Researcher: The binder covers a largely helical surface, with an adjoining loop and strands, on a Limosilactobacillus recombinase zinc beta ribbon domain-containing protein.

The target sequence is: MTFEAIVRKTYTVDFLNKKRVKNEGIMPQYYVENDHPAIIPKSVFMQVQQIIKQRRNGITTKNGKHRRLNGKYCFSQKVFCGKCGDILQRNMWYRPEKVAVWRCASRIKRSKIGRRCMIRNIKEPLLKEATIEAFNQLIEGHELANKQIKANIMKVIENSKGPTLDQIDQQLEEVQMKLIQAANQHQDCDALTQQIMDLRKQKEKVQSRETDQQAKLHSLDEINKLVELHKYGLVDFDEGLVRRLVYKITIFQRYMEFTLKDGEVIRVNM

The starting 77-residue minibinder is: QSSSSESKELYEEAESLLKELRKEAKKSPKADEKIRKQIRFLSFLLALLDDSNPNIIQLIIDALKEIQKEIKKINKQ

Modelled complex:
Amino acid sequence: MTFEAIVRKTYTVDFLNKKRVKNEGIMPQYYVENDHPAIIPKSVFMQVQQIIKQRRNGITTKNGKHRRLNGKYCFSQKVFCGKCGDILQRNMWYRPEKVAVWRCASRIKRSKIGRRCMIRNIKEPLLKEATIEAFNQLIEGHELANKQIKANIMKVIENSKGPTLDQIDQQLEEVQMKLIQAANQHQDCDALTQQIMDLRKQKEKVQSRETDQQAKLHSLDEINKLVELHKYGLVDFDEGLVRRLVYKITIFQRYMEFTLKDGEVIRVNM
Amino acid sequence: QSSSSESKELYEEAESLLKELRKEAKKSPKADEKIRKQIRFLSFLLALLDDSNPNIIQLIIDALKEIQKEIKKINKQ
Repeated sequence: MTFEAIVRKTYTVDFLNKKRVKNEGIMPQYYVENDHPAIIPKSVFMQVQQIIKQRRNGITTKNGKHRRLNGKYCFSQKVFCGKCGDILQRNMWYRPEKVAVWRCASRIKRSKIGRRCMIRNIKEPLLKEATIEAFNQLIEGHELANKQIKANIMKVIENSKGPTLDQIDQQLEEVQMKLIQAANQHQDCDALTQQIMDLRKQKEKVQSRETDQQAKLHSLDEINKLVELHKYGLVDFDEGLVRRLVYKITIFQRYMEFTLKDGEVIRVNM
Repeated sequence: QSSSSESKELYEEAESLLKELRKEAKKSPKADEKIRKQIRFLSFLLALLDDSNPNIIQLIIDALKEIQKEIKKINKQ
């Protein structure tokens, strides 16, 4: 599958562009040409975007203007040349088509002998496509990690193999009948009373465990829903994810390296 | 829940554990691609979350601890 085929399949529905965009006309026009219907509801998209916005910036204050994100160029100050170490800068090219291109500063300023950088120029659509691929590699571990999370939950359930609530209730009923008999016969009830108290404590512990298990299963379902929402983020470029996850991008002749803020490095072949 | 301080501590615990696991996985030539992919995904999931999701953060921590045990087994052969 080629980069061109991937780019054609990564066109998106424009909800995000309405909220984020006053940029050059390239991004809105690019997304408008993608006529794929929205696969998830608009309200779900807006909830995810609101969560990302809150984590990134919080709510814009009234004293400030509408905050201008570095987000028109979320790659600004993040893209570096792997050969010379200098920064890549964004330039608009107009021939044959209008496109943003990222070029090493040393290629522009020192094209003469001695310090000319020969690293390739990167068109912004290619940089965005490589970013989506890097995030796809993060998602590749979802199935394996999800199996591990589910297995951990199931171990907790299995390790609570003690009696069920029904069995405890049955045992309580039996001991209560014995207590009534012993009391009617004026016998010592201390041991039976203690058994009842122990069973009631056990019942409370089992009920609490089942509540915790249901919360964990609900949380696993939320993880799965969150991954499904980012399924379209994997097709669509998301500036917020770049700001949250990417520390720097290093350009080499045949690949890019995405260094994440937590130190992980992802390689994307070009 | 209402305990944002507890959630923040859990988030910081998860970040610390991720950092530790990356170091251990780099030192282990026997750590396979499955382990690295799991660590990558859990890191991605944590970055999507904030400190308001303590139950999910705890699931991530539990999964990271299981991966840590697996790496330690591999290293002790």

How do they meet?

Modeller: Binder helices 2 and 3 lie against hydrophobic target residues including I139, I149, I223 and L245, while helix 1 reaches the target's acidic D262 and E264. All structures and outcomes here are predictions, and experiments might show otherwise.

Researcher: Do R40Q, L46F and D50P make it bind better?

Modeller: No, predicted binding stays about the same, so the start remains the incumbent. Position 40 trades a salt bridge with target E264 for contact with L138. F46 makes a backbone hydrogen bond to target R244, and position 50 leaves target R55. The pose shifts, and gains may offset losses.

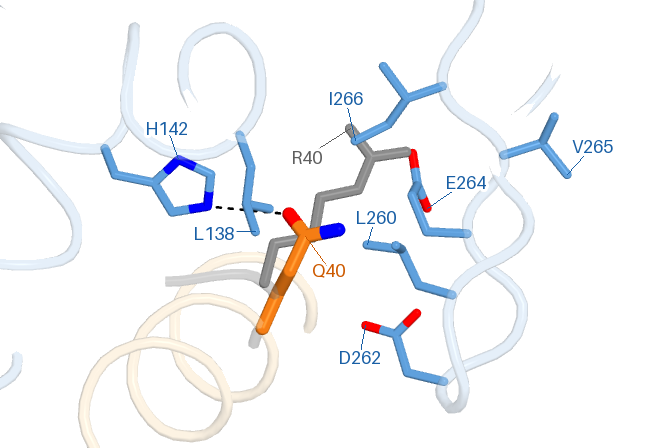
R40Q, with the old side chain gray, the new one orange, and target residues including L138 and E264 blue. In every panel, a dashed line is a polar contact in that particular model; the text goes by what most predictions agree on, which may be fewer bonds.

Researcher: Would D62E be a step backward?

Modeller: No, the prediction is more like standing still. Aspartate grazes target N152, whereas the longer glutamate forms a salt bridge with target K216. The pose moves too, with no net benefit.

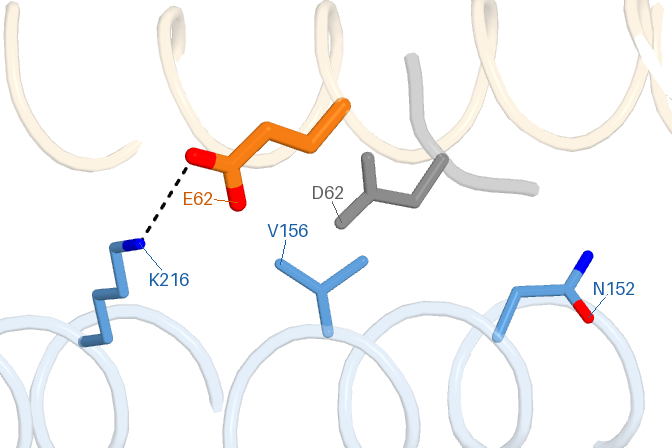
D62E beside target N152, V156 and K216.

Researcher: Is L59F likely to strengthen binding?

Modeller: No, it is predicted to weaken it. Leucine nestles among target I149, I153, K216 and S219, and the mutant cannot be placed reliably. The ring may be too bulky there.

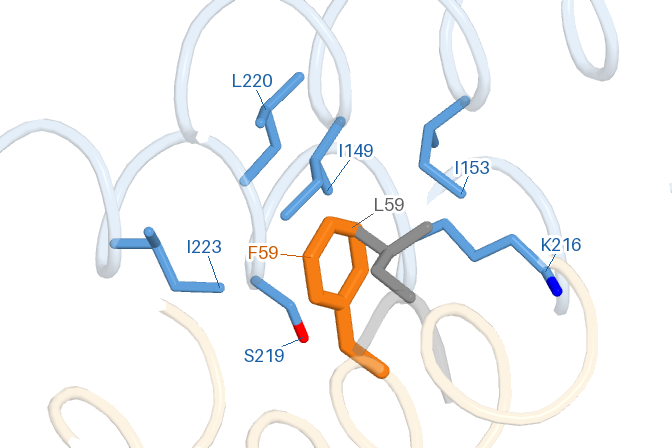
L59F among target I149, I153, K216 and S219.

Researcher: Where does the L45I, L49K, N55H mutant land relative to the incumbent?

Modeller: On par, as modelled. In a shifted pose, position 45 loses target I223, K49 rests against target L226, which leucine only brushed, and position 55 stays peripheral. The changes may cancel.

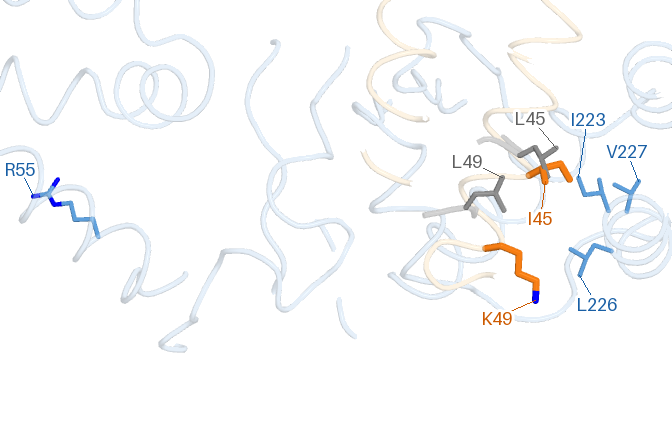
L45I and L49K near target I223, L226 and V227.

Researcher: Does L42I improve recognition of the target?

Modeller: No, predicted recognition is unaffected. Contact moves from target A145 to I149 as the binder resettles, suggesting that either similarly sized hydrophobic side chain serves.

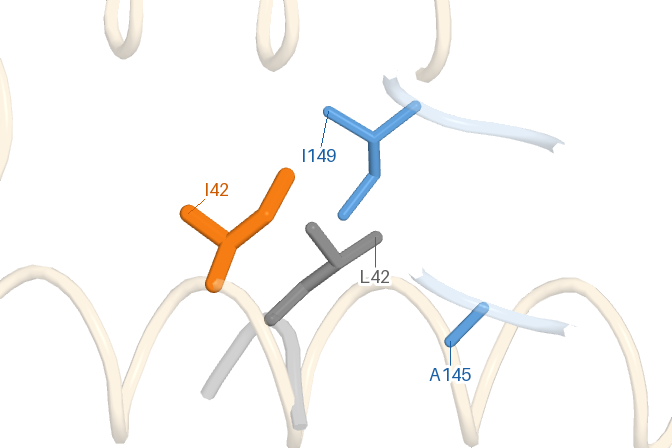
L42I with target A145 and I149.

Researcher: Do L42W and E66R give better binding?

Modeller: No, computed binding is worse. The original residues touch target A145 and Q148 respectively, but the mutant has no dependable pose. Added bulk or reversed charge could be responsible.

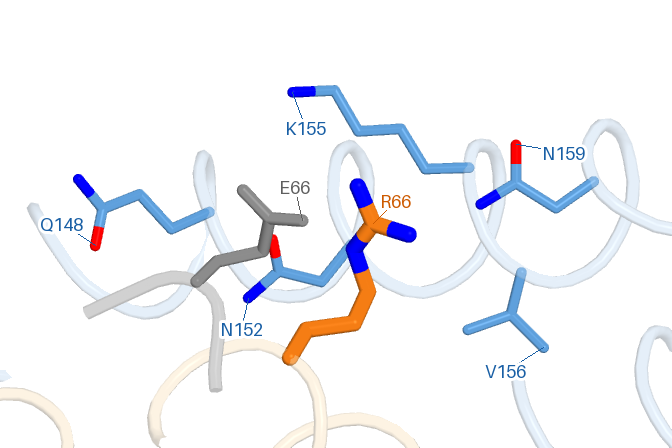
E66R near target Q148, N152 and K155.

Researcher: Would F41L with S43F set the binder back?

Modeller: No, it is a large predicted step forward, and becomes the incumbent. As the pose shifts, L41 keeps target H142 and A145, gives up I139, G141 and V227, and adds N146 and I149. Position 43 exchanges a hydrogen bond to target D262 for packing against L138, L245, L260 and D262. The ring plausibly covers a hydrophobic patch that serine cannot, though this mutant does not separate the two mutations.

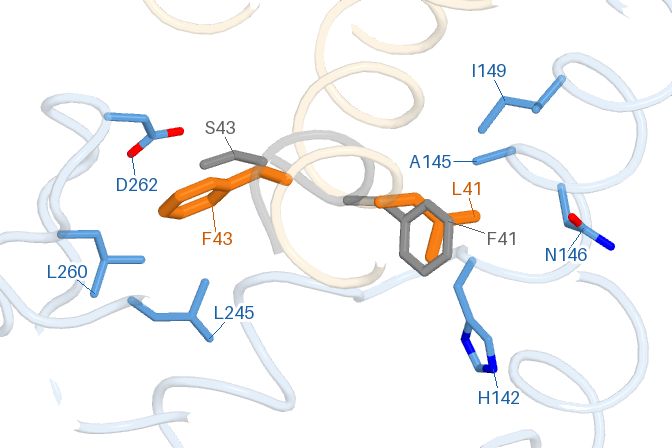
F41L and S43F with target H142, A145, I149, L245 and L260.

Researcher: Are R22Y, F43I and E66A likely to tighten binding?

Modeller: No, they are expected to loosen it. Y22 lies against target G263 and E264 without arginine's salt bridges to D262 and E264. I43 keeps only target D262, losing the leucines, and A66 largely withdraws from target N152 and V156. Any of these losses could matter.

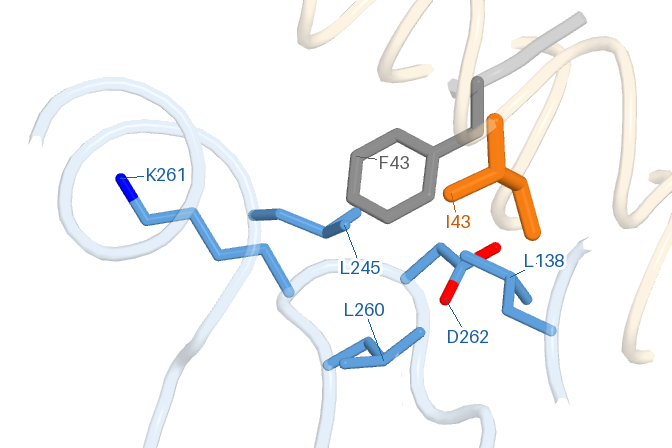
F43I among target L138, L245, L260 and D262.

Researcher: Where does Q38D with L49N land against the incumbent?

Modeller: Below it, by prediction. Q38 hydrogen-bonds to target Q148 and also touches A145 and I149, while the shorter aspartate merely rests on Q148. N49 loses leucine's contact with target L226. Both replacements may be too short or polar for these surfaces.

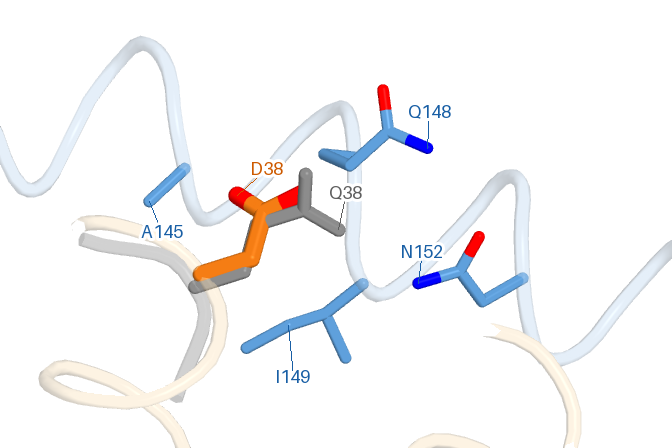
Q38D beside target A145, Q148 and I149.

Researcher: Does D50G confer improved recognition?

Modeller: Yes, modelled recognition improves, and the mutation is kept. Aspartate in this binder loop leans on target R244, glycine hardly reaches it, and binder F43 loses target L138. The contacts do not explain the gain, though glycine might let the loop relax.

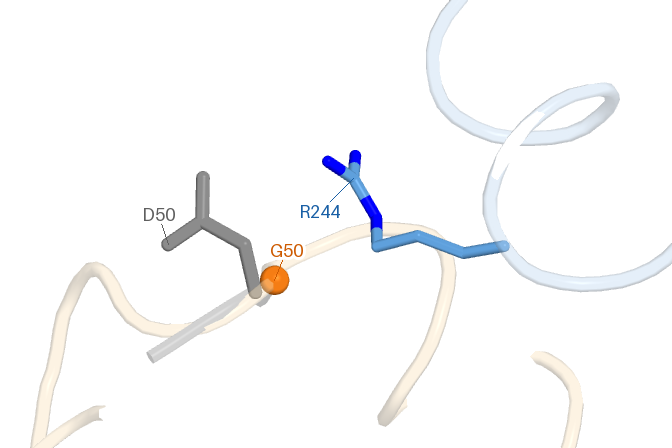
D50G next to target R244.

Researcher: Do E15Q and R22L make it bind better?

Modeller: No, it is predicted to bind worse. Position 15 loses its faint contact with target R244 and K261. L22 still touches target D262, but the salt bridges to D262 and E264 disappear. Leucine offers this acidic edge no polar partner, which may explain the decline.

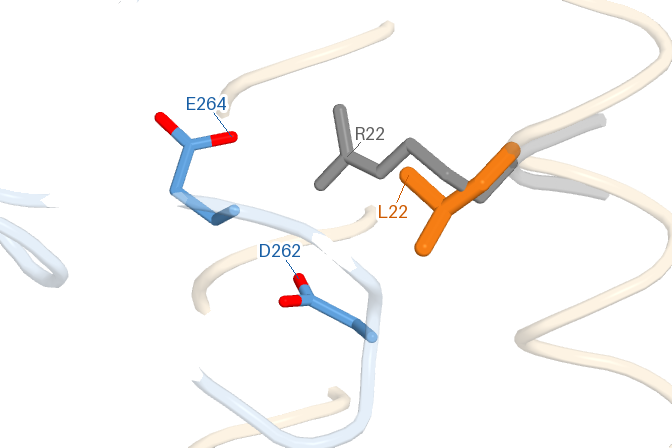
R22L with target D262 and E264.

Researcher: Would F43P be a step backward?

Modeller: Yes, computed binding worsens. Phenylalanine sits against target L245, L260 and D262, whereas proline only skims L245 and D262. Binder Q38 also loses its hydrogen bond, and binder D62 its salt bridge. Proline probably both uncovers the patch and disturbs helix 2.

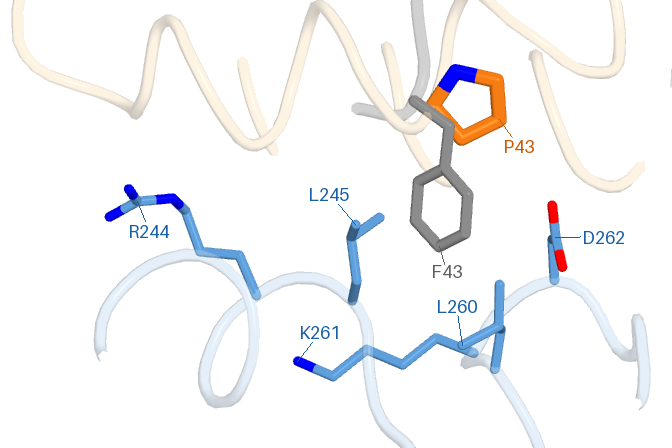
F43P near target L245, L260 and D262.

Researcher: Is E15F with R22S likely to strengthen binding?

Modeller: Yes, the prediction favors it, and both mutations carry forward. F15 lies against target K261, which glutamate scarcely reached. S22 replaces arginine's salt bridges with a hydrogen bond to the target's D262 backbone, and binder K26 gains one to the G263 backbone. Those bridges thus seem dispensable when other contacts take over.

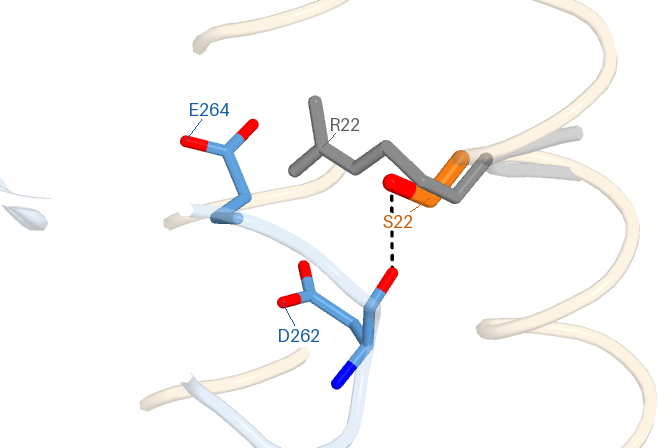
R22S with target D262 and E264.

Researcher: Where does the K26R, A47G, L48K mutant land?

Modeller: Above the incumbent in the predictions, so it takes over. R26 moves the hydrogen bond from the target's G263 backbone to that of D262, while touching G263. G47 keeps a backbone hydrogen bond to target R244 but sheds alanine's packing against R244 and L245. K48 retains target L241 and adds H230 and a salt bridge with D238. Lysine's hydrocarbon stem and charged tip seem suited to that mixed surface, although no mutation is isolated here.

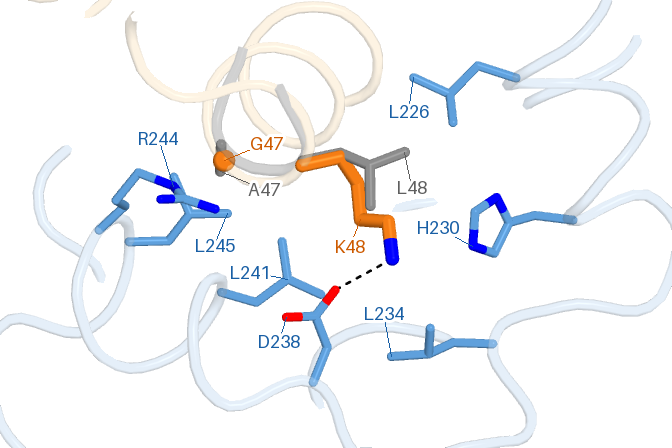
L48K and A47G near target H230, D238, L241 and R244, with the old binder overlaid on the new pose.

Researcher: Do E12L, K37S and L49W improve recognition?

Modeller: No, predicted recognition is essentially unchanged, and the incumbent stays. Position 12 remains off the interface and position 37 at its fringe. W49 extends from target L226 to E222 and I223, while binder R40 swaps its salt bridge with target E264 for hydrogen bonds to the target backbone. A broader footprint need not mean a better design.

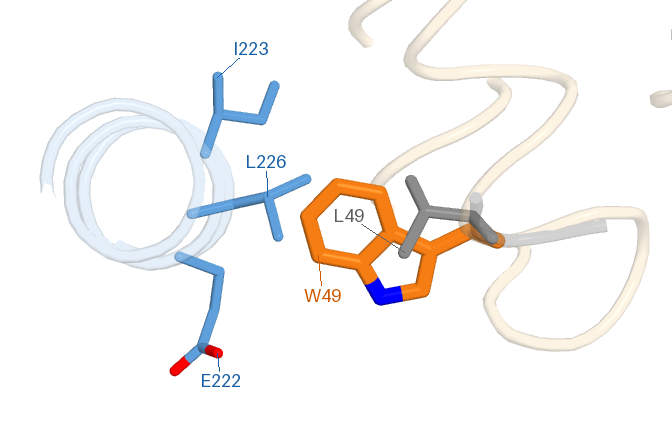
L49W beside target E222, I223 and L226.

Researcher: Which design is best overall?

Modeller: The one carrying E15F, R22S, K26R, F41L, S43F, A47G, L48K and D50G. It is predicted to bind far better than the start, with a confidently modelled interface.

Its sequence is: QSSSSESKELYEEAFSLLKELSKEARKSPKADEKIRKQIRLLFFLLGKLGDSNPNIIQLIIDALKEIQKEIKKINKQ

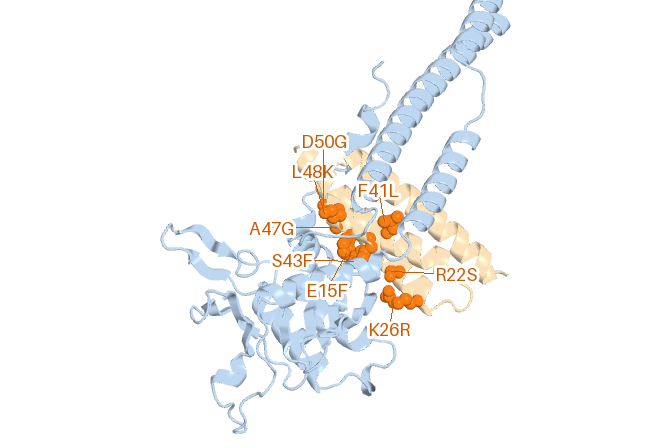
The whole final complex, with the target pale blue, the binder pale orange and side chains that differ from the start as orange spheres.

Researcher: What does this target want from a binder?

Modeller: The predictions favor a hydrophobic center with polar edges. In the center, they favor leucine at binder position 41 against target A145 and I149, together with phenylalanine at 43 over target L245 and L260. Leucine at 59 suits the site around target I153, and binder F44 and I56 add packing, though neither is varied.

At the edges, they favor hydrogen-bond donors at 22 and 26 for target D262, phenylalanine at 15 against target K261, glutamine at 38 beside target Q148, and lysine at 48 near target D238. These preferences come from combined mutations, so each is less certain than the glycine at 50, which helps on its own.

They disfavor phenylalanine at 59 and proline at 43. More tentatively, avoid shrinking 43 to isoleucine, putting leucine or tyrosine at 22, or pairing L42W with E66R or Q38D with L49N.